# Editing a nanobody against a Lactobacillales nuclease domain

A proline stands out in one loop of this target, its rigid ring set between a histidine and an aspartate. The target is the Phage-Barnase-EndoU-ColicinE5/D-RelE like nuclease 3 domain-containing protein from Lactobacillales, possibly just one domain of it, and the binder is a nanobody. None of these binders has been made or assayed; all structures and binding effects are computed.

Target sequence: MKIVGHLTPKVIKAFNLDYKPGEDITLSAQRKKHMEKHRQEFSDFDAIYERIPEIIAHPDYIGRHPDGQSLEYIKRIDGNVLVAVTLCDKLNVRTMFVIKDSKLKNYLNAGRAKKM

Starting nanobody: EVQLVESGGGLVQPGGSLTLSCAASGFTFSGYADAWYRQAPGKKRELVAGIYGGGYIEYMDSVKGRFTISRDNAKNSVYLQMNSLRAEDTAVYYCARIEYDPDDPGDELESWGQGTLVTVSS

A model of the two together, with the target as the first chain:
């Protein structure tokens, strides 16, 4: 279990979250195995995986998944990389995948994602 | 892919009320979230209200206190109660559903209804 970031006041305010500022965001090595289904979406999956702390620290957009239980950190690195973080007691990285520009536009128009 | 059918639009005077209904059928995934959007002529489509997993509800600022989104899961229907209507509420209102796999929320489908017209005029 590795700390890869922290929940910021800006993100808490954006979604009116019931969390303390500075709450740790963690990533387990087991989660990388779950992300393997998305490997082909990246030109260099392993390189982007190692940049998860950068994505959480400096997202271009932040969203909330319709399940009500995940934050979506989005950064334009090699495509629109989305890192999903759980909101269930602990903040854990859940998965990572790529979304198309058209999907990001829909998220913004729907209010699901907000520009940072 | 879910099919969404809106109803309940019409002509109403300022200060009046309407209830919009959205009936959903034809499911792909067991997880879902529902929202109402609107689009006035020459304007961008905008989120009016959303009802999400975990009981999370969201409203645009201009409708807070006037509109209420609700969902009846047994009838697979979503409602928008619109009170104290104003001329600026005139728009085509759309129901939208995002279905998702609860075990893999990155796997999702977005579906839209055809829309129902709400006109607020004297």
């Amino acid at each position: 279990m590795k700390i890869v970031g922290h929940l910021t006041p800006k993100v808490i305010k954006a979604f009116n979250l019931d969390y303390k500022p500075g709450e740790d965001i963690t990533l387990s090595a087991q989660r990388k195995k779950h992300m393997e289904k998305h490997r082909q979406e990246f030109s260099d999956f392993d390189a982007i995986y190692e940049r998860i702390p950068e994505i959480i620290a400096h997202p271009d957009y932040i969203g909330r998944h319709p399940d009500g239980q995940s934050l979506e950190y989005i950064k334009r690195i090699d495509g629109n990389v989305l890192v999903a973080v759980t909101l269930c007691d602990k903040l854990n990285v859940r998965t990572m995948f790529v979304i198309k520009d058209s999907k990001l536009k829909n998220y913004l128009n729907a209010g699901r994602a907000k520009k940072m | 892919e879910v099919q969404l059918v809106e109803s309940g639009g019409g002509l109403v005077q300022p200060g009046g009320s309407l209830t919009l209904s959205c009936a959903a059928s034809g499911f792909t995934f067991s997880g879902y979230a529902d929202a109402w959007y609107r689009q006035a002529p020459g304007k961008k489509r905008e989120l009016v209200a959303g009802i999400y997993g975990g009981g999370y509800i969201e409203y645009m600022d201009s409708v807070k206190g006037r509109f209420t989104i609700s969902r009846d899961n047994a009838k697979n229907s979503v409602y928008l109660q619109m009170n104290s209507l104003r001329a600026e509420d005139t728009a085509v209102y759309y129901c939208a559903r995002i279905e998702y796999d609860p075990d893999d929320p990155g796997d999702e489908l977005e579906s839209w209804g055809q829309g129902t017209l709400v006109t607020v005029s004297s």

Numbering runs sequentially along each chain, without an antibody scheme. Every edit is to the nanobody, and each mutant is compared with the parent sequence, the best design up to that point.

## 1. Tyr100Trp

Judged against the parent sequence, Tyr100Trp confers essentially no change in predicted binding. It enlarges an aromatic ring in CDR3, but neither the starting nanobody nor the mutant can be placed reliably on the target, so there are no contacts to compare. Tyrosine stays.

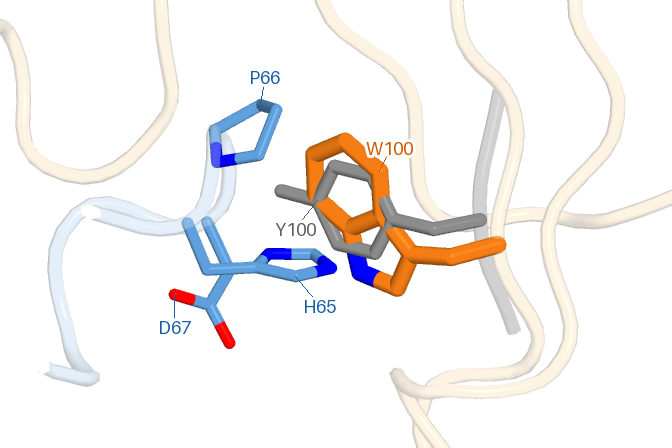
Tyr100Trp near target His65, Pro66 and Asp67, with the old side chain gray, the new one orange and target residues blue. These views use one predicted model apiece and draw its polar contacts as dashes; the discussion ignores those that don't recur across predictions.

## 2. Tyr56Phe+Tyr100Met

The Tyr56Phe+Tyr100Met mutant shows a loss in predicted affinity. CDR2 gives up a hydroxyl, and CDR3 trades a ring for a flexible thioether. With the binding mode still undefined, the loss has no structural explanation, and both edits are dropped.

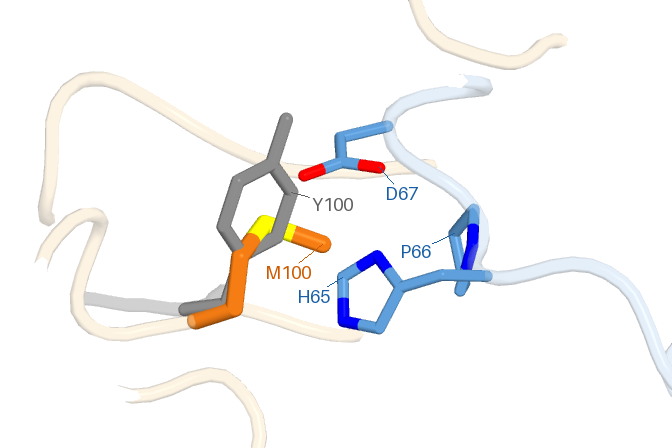
Tyr100Met beside target His65, Pro66 and Asp67.

## 3. Asp104Lys+Glu108Asp

Predicted affinity for Asp104Lys+Glu108Asp goes down. One CDR3 charge is reversed and another acidic side chain is shortened. The complex remains too uncertain to interpret, and the parent sequence stands.

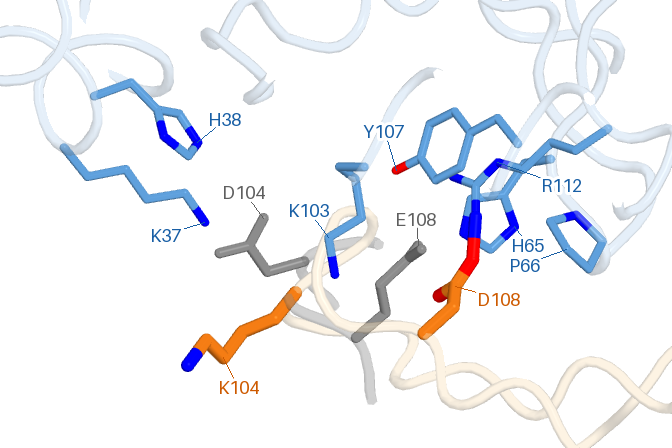
Asp104Lys+Glu108Asp with target residues including Lys37, His38, Lys103, Tyr107 and Arg112.

## 4. Ala33Ile+Ile98Arg+Pro102Arg+Asp104Ser

Relative to the parent sequence, Ala33Ile+Ile98Arg+Pro102Arg+Asp104Ser is expected to diminish binding. CDR1 gains bulk and CDR3 becomes considerably more positive, yet no credible docking emerges. The four effects cannot be separated, and none of the edits is kept.

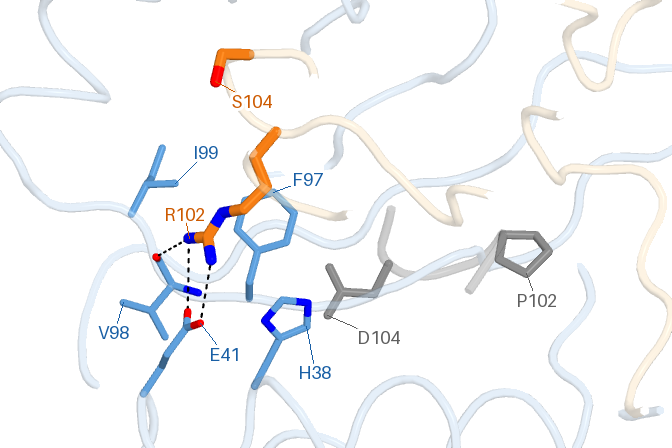
Pro102Arg+Asp104Ser near target His38, Glu41 and Phe97, with the old binder laid onto the new pose.

## 5. Pro105Asp

The Pro105Asp mutant shows a gain in predicted affinity and becomes the parent sequence. The nanobody, previously unplaced, now settles into a defined position. Its Asp105, in CDR3, forms salt bridges with target Lys37 and Arg94, hydrogen-bonds to His38 and Thr95, and rests against those last two and Phe97.

A carboxylate suits this cluster of positive charges and hydrogen-bond donors, to which a proline side chain offers nothing polar. Losing the ring may also free the loop to reach it.

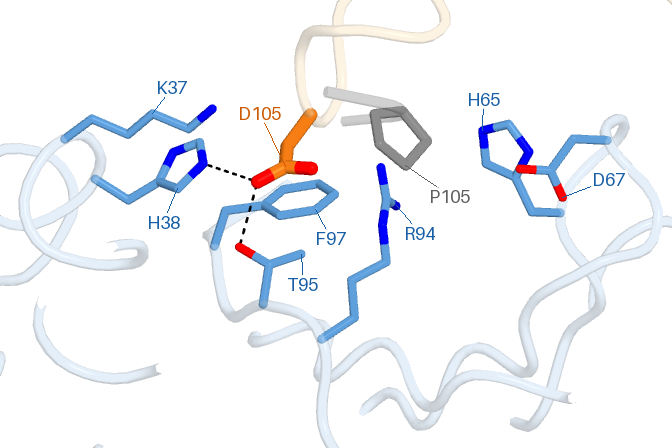
Pro105Asp among target Lys37, His38, Arg94, Thr95 and Phe97.

## 6. Ala33Phe

Predicted affinity for Ala33Phe falls sharply. In the parent sequence, this CDR1 alanine sits against target Pro66; with phenylalanine, the nanobody no longer docks convincingly. The space probably fits a methyl group but not a benzyl, and alanine stays.

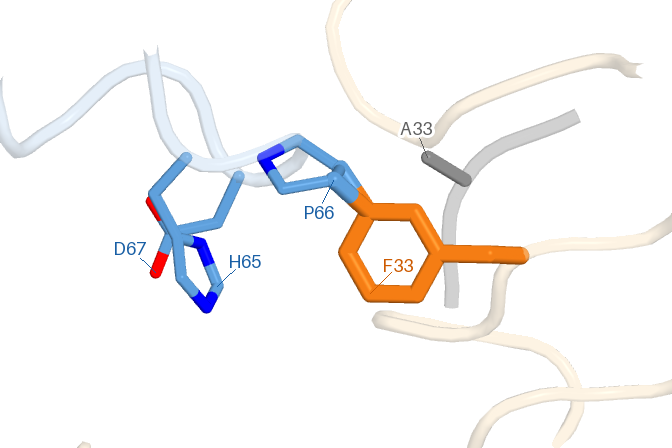
Ala33Phe beside target His65, Pro66 and Asp67.

## 7. Tyr52Phe+Tyr56Arg+Tyr100Gln+Pro102Val

Against the parent sequence, Tyr52Phe+Tyr56Arg+Tyr100Gln+Pro102Val confers much weaker modelled binding and is discarded. Beforehand, nanobody Tyr52 leans on target Pro66, Tyr56 on Arg64, and Tyr100 across His65, Pro66 and Asp67, while Pro102 only grazes target Arg94. Afterwards no dependable complex remains. Taking a ring off the target loop could be costly, as could placing an arginine beside its Arg64, but neither effect is isolated.

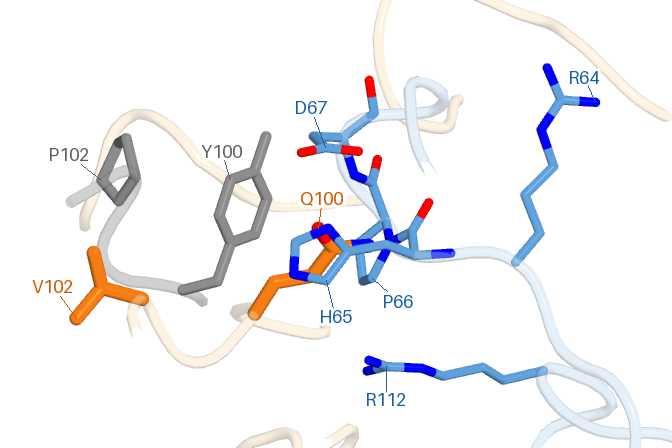
Tyr100Gln+Pro102Val near target Arg64, His65, Pro66 and Asp67, with the mutant laid onto the earlier design's pose.

## 8. Gly54Ala+Tyr56Phe

The Gly54Ala+Tyr56Phe mutant gains predicted affinity, and both CDR2 edits carry forward. Where Gly54 merely brushes target Asp67 and Gln69, Ala54 makes a main-chain hydrogen bond with the Asp67 backbone and packs against Gln69. The ring at position 56 moves from target Arg64 to Gly68, and the nanobody's unchanged Tyr52 picks up Arg64, Asp67 and Gly68.

CDR2 appears to seat more closely along the target loop. Alanine may steady the backbone and the missing hydroxyl may let the ring shift, but the credit belongs to the pair.

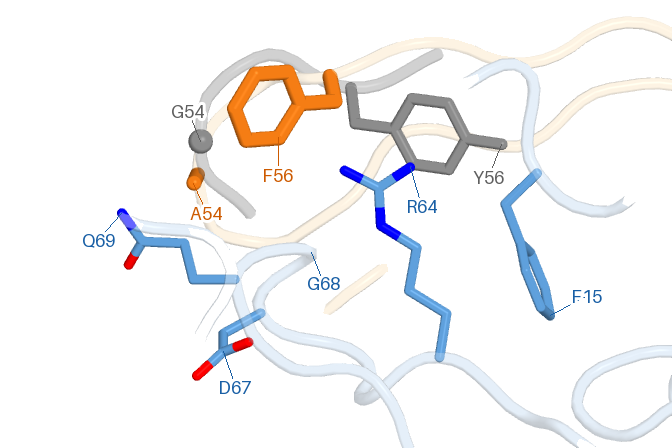
Gly54Ala+Tyr56Phe with target Phe15, Arg64, Asp67, Gly68 and Gln69.

## 9. Gly53Arg+Phe56Leu+Gly106Trp+Glu108Ile

Predicted affinity for Gly53Arg+Phe56Leu+Gly106Trp+Glu108Ile drops steeply, so the parent sequence stays. There, the backbones of nanobody Gly53 and Gly106 hydrogen-bond to target Pro66 and Lys103 respectively, and Phe56 covers target Gly68. Nanobody Glu108 forms a salt bridge with target Arg112 and a hydrogen bond with Tyr107, despite the like charge of Glu72 nearby.

The mutant has no trustworthy placement. Crowding at the two glycine positions and loss of the salt bridge are both plausible causes.

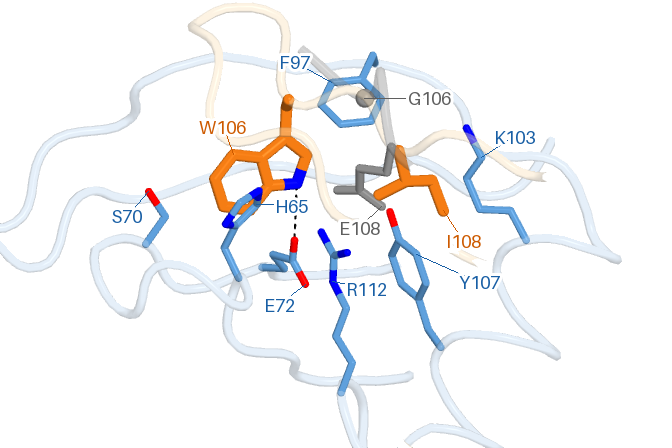
Gly106Trp+Glu108Ile near target Glu72, Phe97, Lys103, Tyr107 and Arg112.

## 10. Pro102Glu

Compared with the parent sequence, Pro102Glu leaves computed binding about the same. Neither residue at this CDR3 position holds a lasting contact with the target, which fits the indifference to charge and shape. The edit is not adopted here.

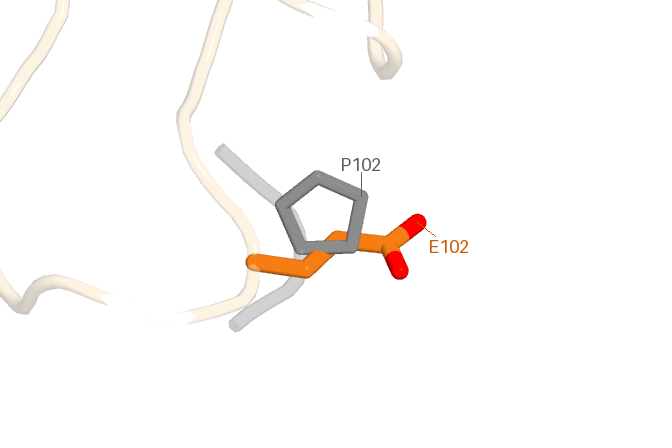
Pro102Glu, with no target residue close enough to draw.

## 11. Asp105Gly+Glu108Tyr

The Asp105Gly+Glu108Tyr mutant shows a large loss in predicted affinity and is set aside. CDR3 loses the carboxylate that engages target Lys37 and Arg94 along with the one that engages Arg112, and the binding mode becomes undefined. Lost charge pairing is the likely reason, though each edit's share is unknown.

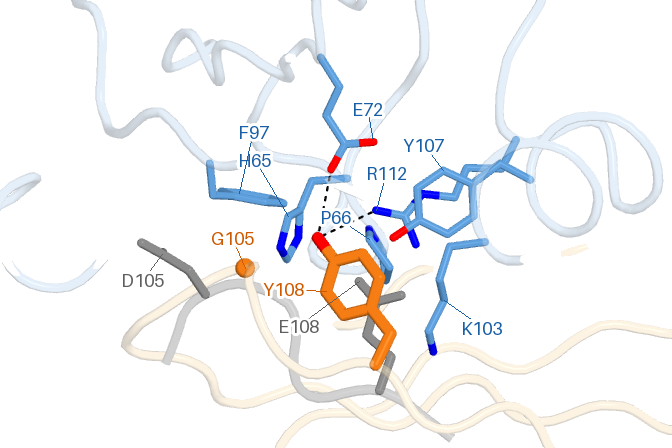
Asp105Gly+Glu108Tyr with target His65, Glu72, Phe97, Tyr107 and Arg112.

## 12. Asp107Ala

Predicted affinity for Asp107Ala goes up, and the edit joins the parent sequence. Contacts do not explain this, since neither side chain touches the target consistently. Removing a charge from a very acidic CDR3 might ease repulsion within the loop, but that is conjecture.

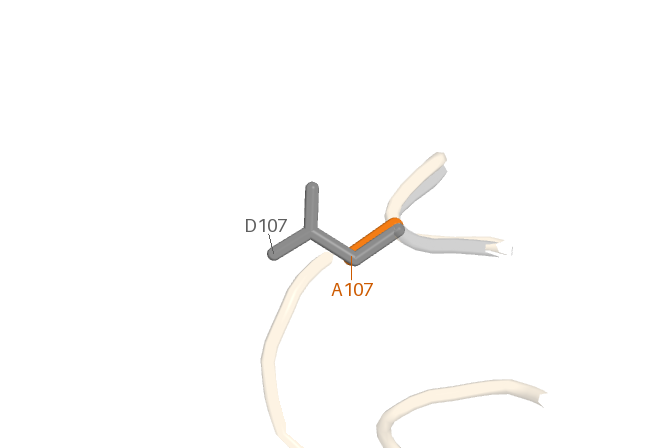
Asp107Ala, with no target residue within drawing distance.

## 13. Asp101Ser

Judged against the parent sequence, Asp101Ser greatly diminishes predicted binding. Nanobody Asp101 has no persistent partner on the target, yet with serine the complex cannot be modelled with confidence. The aspartate may help shape CDR3, and it is retained. Lack of contact evidently does not make a residue dispensable.

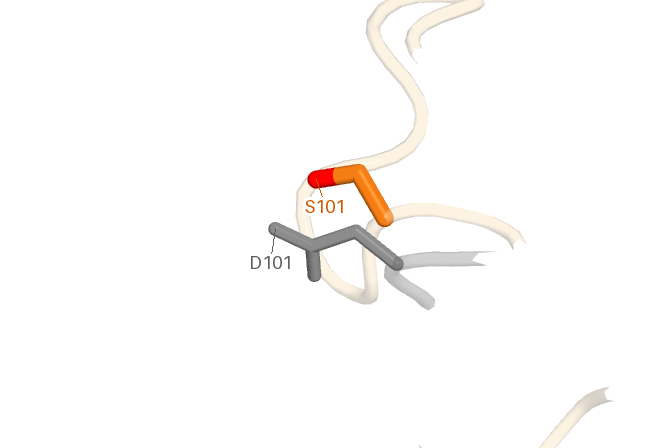
Asp101Ser, with no target residue near enough to show.

## 14. Gly53Ser

The Gly53Ser mutant suffers a large loss in computed affinity and is not carried forward. The glycine's backbone hydrogen bond with target Pro66 disappears, leaving serine only skimming Pro66 and Asp67. Over in CDR3, Asp105 also loses its salt bridge to target Lys37, suggesting that this small CDR2 change shifts how the whole nanobody sits.

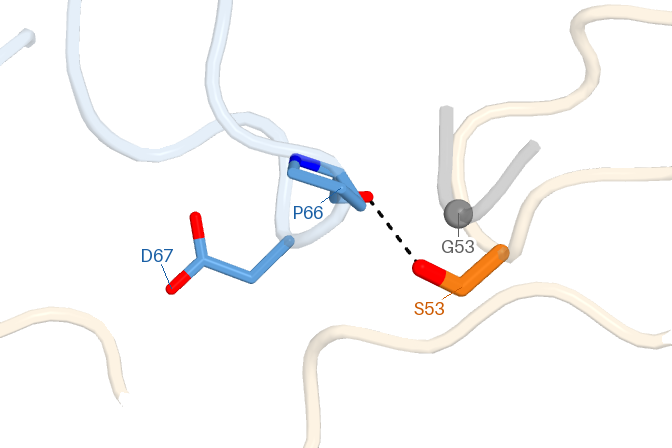
Gly53Ser beside target Pro66 and Asp67, with the old binder laid onto the new pose.

## 15. Tyr52Ala+Asp105Asn

Predicted affinity for Tyr52Ala+Asp105Asn goes far down, and both edits are rejected. The first removes a ring spanning target Arg64, Pro66, Asp67 and Gly68; the second neutralizes the partner of target Lys37 and Arg94. No clear binding mode survives, presumably because two separate patches are disturbed at once.

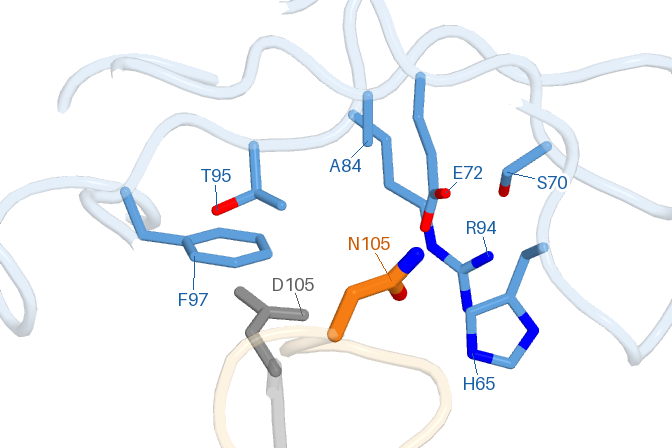
Asp105Asn near target His65, Glu72, Arg94, Thr95 and Phe97.

## 16. Gly53Ser+Ile57Lys+Glu58Asp+Pro102Glu

Relative to the parent sequence, Gly53Ser+Ile57Lys+Glu58Asp+Pro102Glu confers improved predicted binding, and all four edits are kept. This time Ser53 preserves the backbone hydrogen bond with target Pro66 and adds packing against Asp67. Positions 57 and 58 in CDR2 and 102 in CDR3 make no sustained target contact before or after.

Alone, Gly53Ser is strongly unfavorable, and Pro102Glu is neutral in an earlier parent, so the gain seems to depend on context. The companion edits may help CDR2 accommodate serine, but the contacts do not show how.

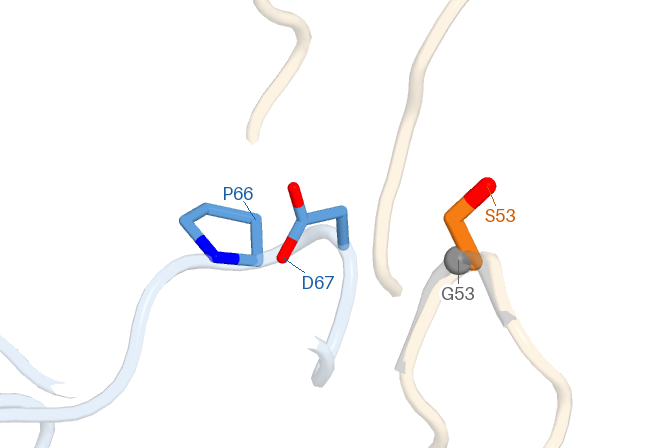
Gly53Ser with target Pro66 and Asp67.

## 17. Asp105Asn

The Asp105Asn mutant shows a large loss in predicted affinity, so aspartate stays. Asparagine still lies against target Phe97, but the salt bridges with Lys37 and Arg94 and the hydrogen bonds with His38 and Thr95 are gone. Because the two side chains are nearly the same size, this single edit points to charge as the requirement.

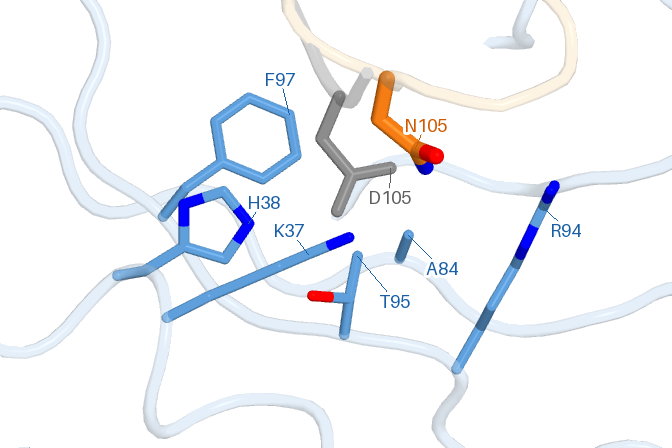
Asp105Asn among target Lys37, His38, Arg94, Thr95 and Phe97.

## 18. Ser53Gly+Ala54Gly+Phe56Tyr+Ala107Asp

Predicted affinity for Ser53Gly+Ala54Gly+Phe56Tyr+Ala107Asp falls heavily, and these reversions to starting residues are dropped. Nanobody positions 53 and 54 lose their backbone hydrogen bonds: Gly53 just grazes target Pro66 and Asp67, and Gly54 holds no stable contact. The ring at 56 returns from target Gly68 to Arg64, while position 107 remains unengaged. A looser CDR2 probably contributes, although the restored CDR3 charge may too.

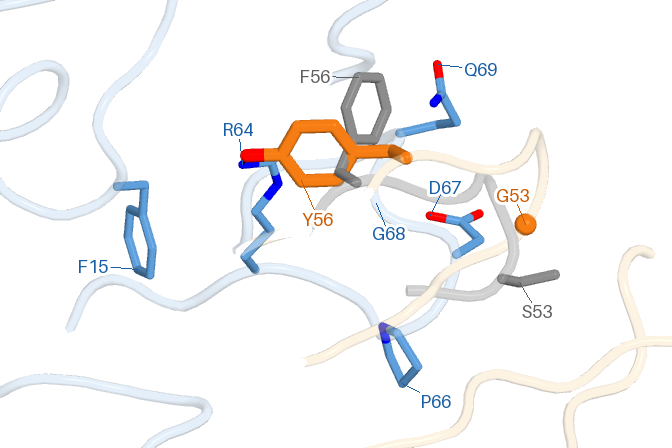
Ser53Gly+Phe56Tyr near target Arg64, Pro66, Asp67, Gly68 and Gln69.

## 19. Asp105Pro

Against the parent sequence, Asp105Pro is predicted to weaken binding greatly and is not kept. The polar network with target Lys37, His38, Arg94 and Thr95 gives way to a glancing touch on His65, and nanobody Tyr52 loses contact with target Asp67. The other accumulated edits apparently cannot compensate for this aspartate.

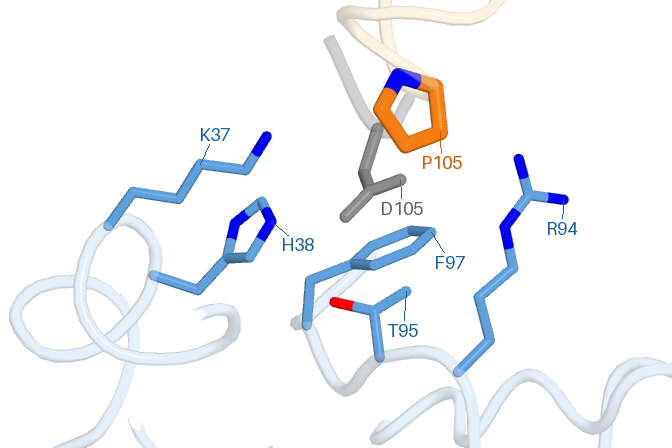
Asp105Pro with target Lys37, His38, Arg94, Thr95 and Phe97.

## The final design

The best design is mutant 16, which differs from the start by Gly53Ser+Gly54Ala+Tyr56Phe+Ile57Lys+Glu58Asp+Pro102Glu+Pro105Asp+Asp107Ala. Its predicted binding is far better than the starting nanobody's, though the interface is modelled with only moderate confidence.

Final sequence: EVQLVESGGGLVQPGGSLTLSCAASGFTFSGYADAWYRQAPGKKRELVAGIYSAGFKDYMDSVKGRFTISRDNAKNSVYLQMNSLRAEDTAVYYCARIEYDEDDDGAELESWGQGTLVTVSS

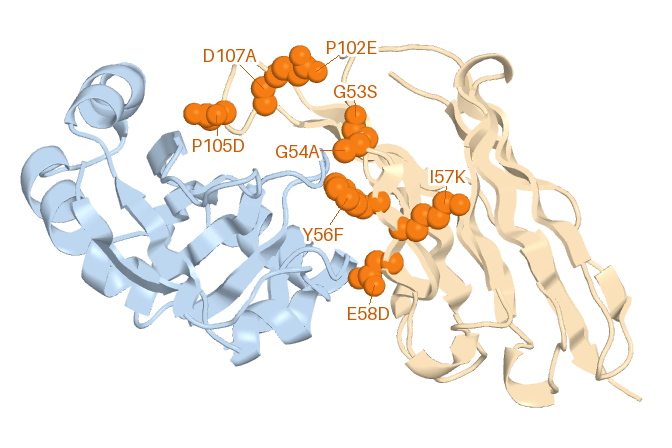
The whole final complex, with the target pale blue, the binder pale orange and the side chains that differ from the start as orange spheres.

## What this target wants from a binder

Above all, the predictions favor aspartate at nanobody position 105, facing target Lys37, His38, Arg94 and Thr95. Neither asparagine nor proline substitutes for it. Nanobody Glu108 adds polar contacts with target Tyr107 and Arg112, and the backbones of Asp103 and Gly106 reach target Lys37 and Lys103, although none of these is tested alone.

They also favor a close fit around the target loop from Arg64 to Gln69. On the nanobody, Tyr52, Phe56 and Tyr100 supply aromatic surface, Ala33 and Ile98 meet the target's proline, and the small Ser53 and Ala54 pair backbone to backbone with the loop. Serine at 53 is favored only alongside Lys57, Asp58 and Glu102. Framework Tyr37, never edited, contacts target Ala110.

The changes to avoid, on these predictions, are bulk at position 33, loss of the charge at 105, and serine in place of Asp101. Mutants that remove the aromatic rings or put large side chains at 53 and 106 also fare poorly, though always with other edits present. The acidic residues of CDR3 are best judged individually, since the modelled complex prefers aspartate at 101 and 105 but alanine at 107.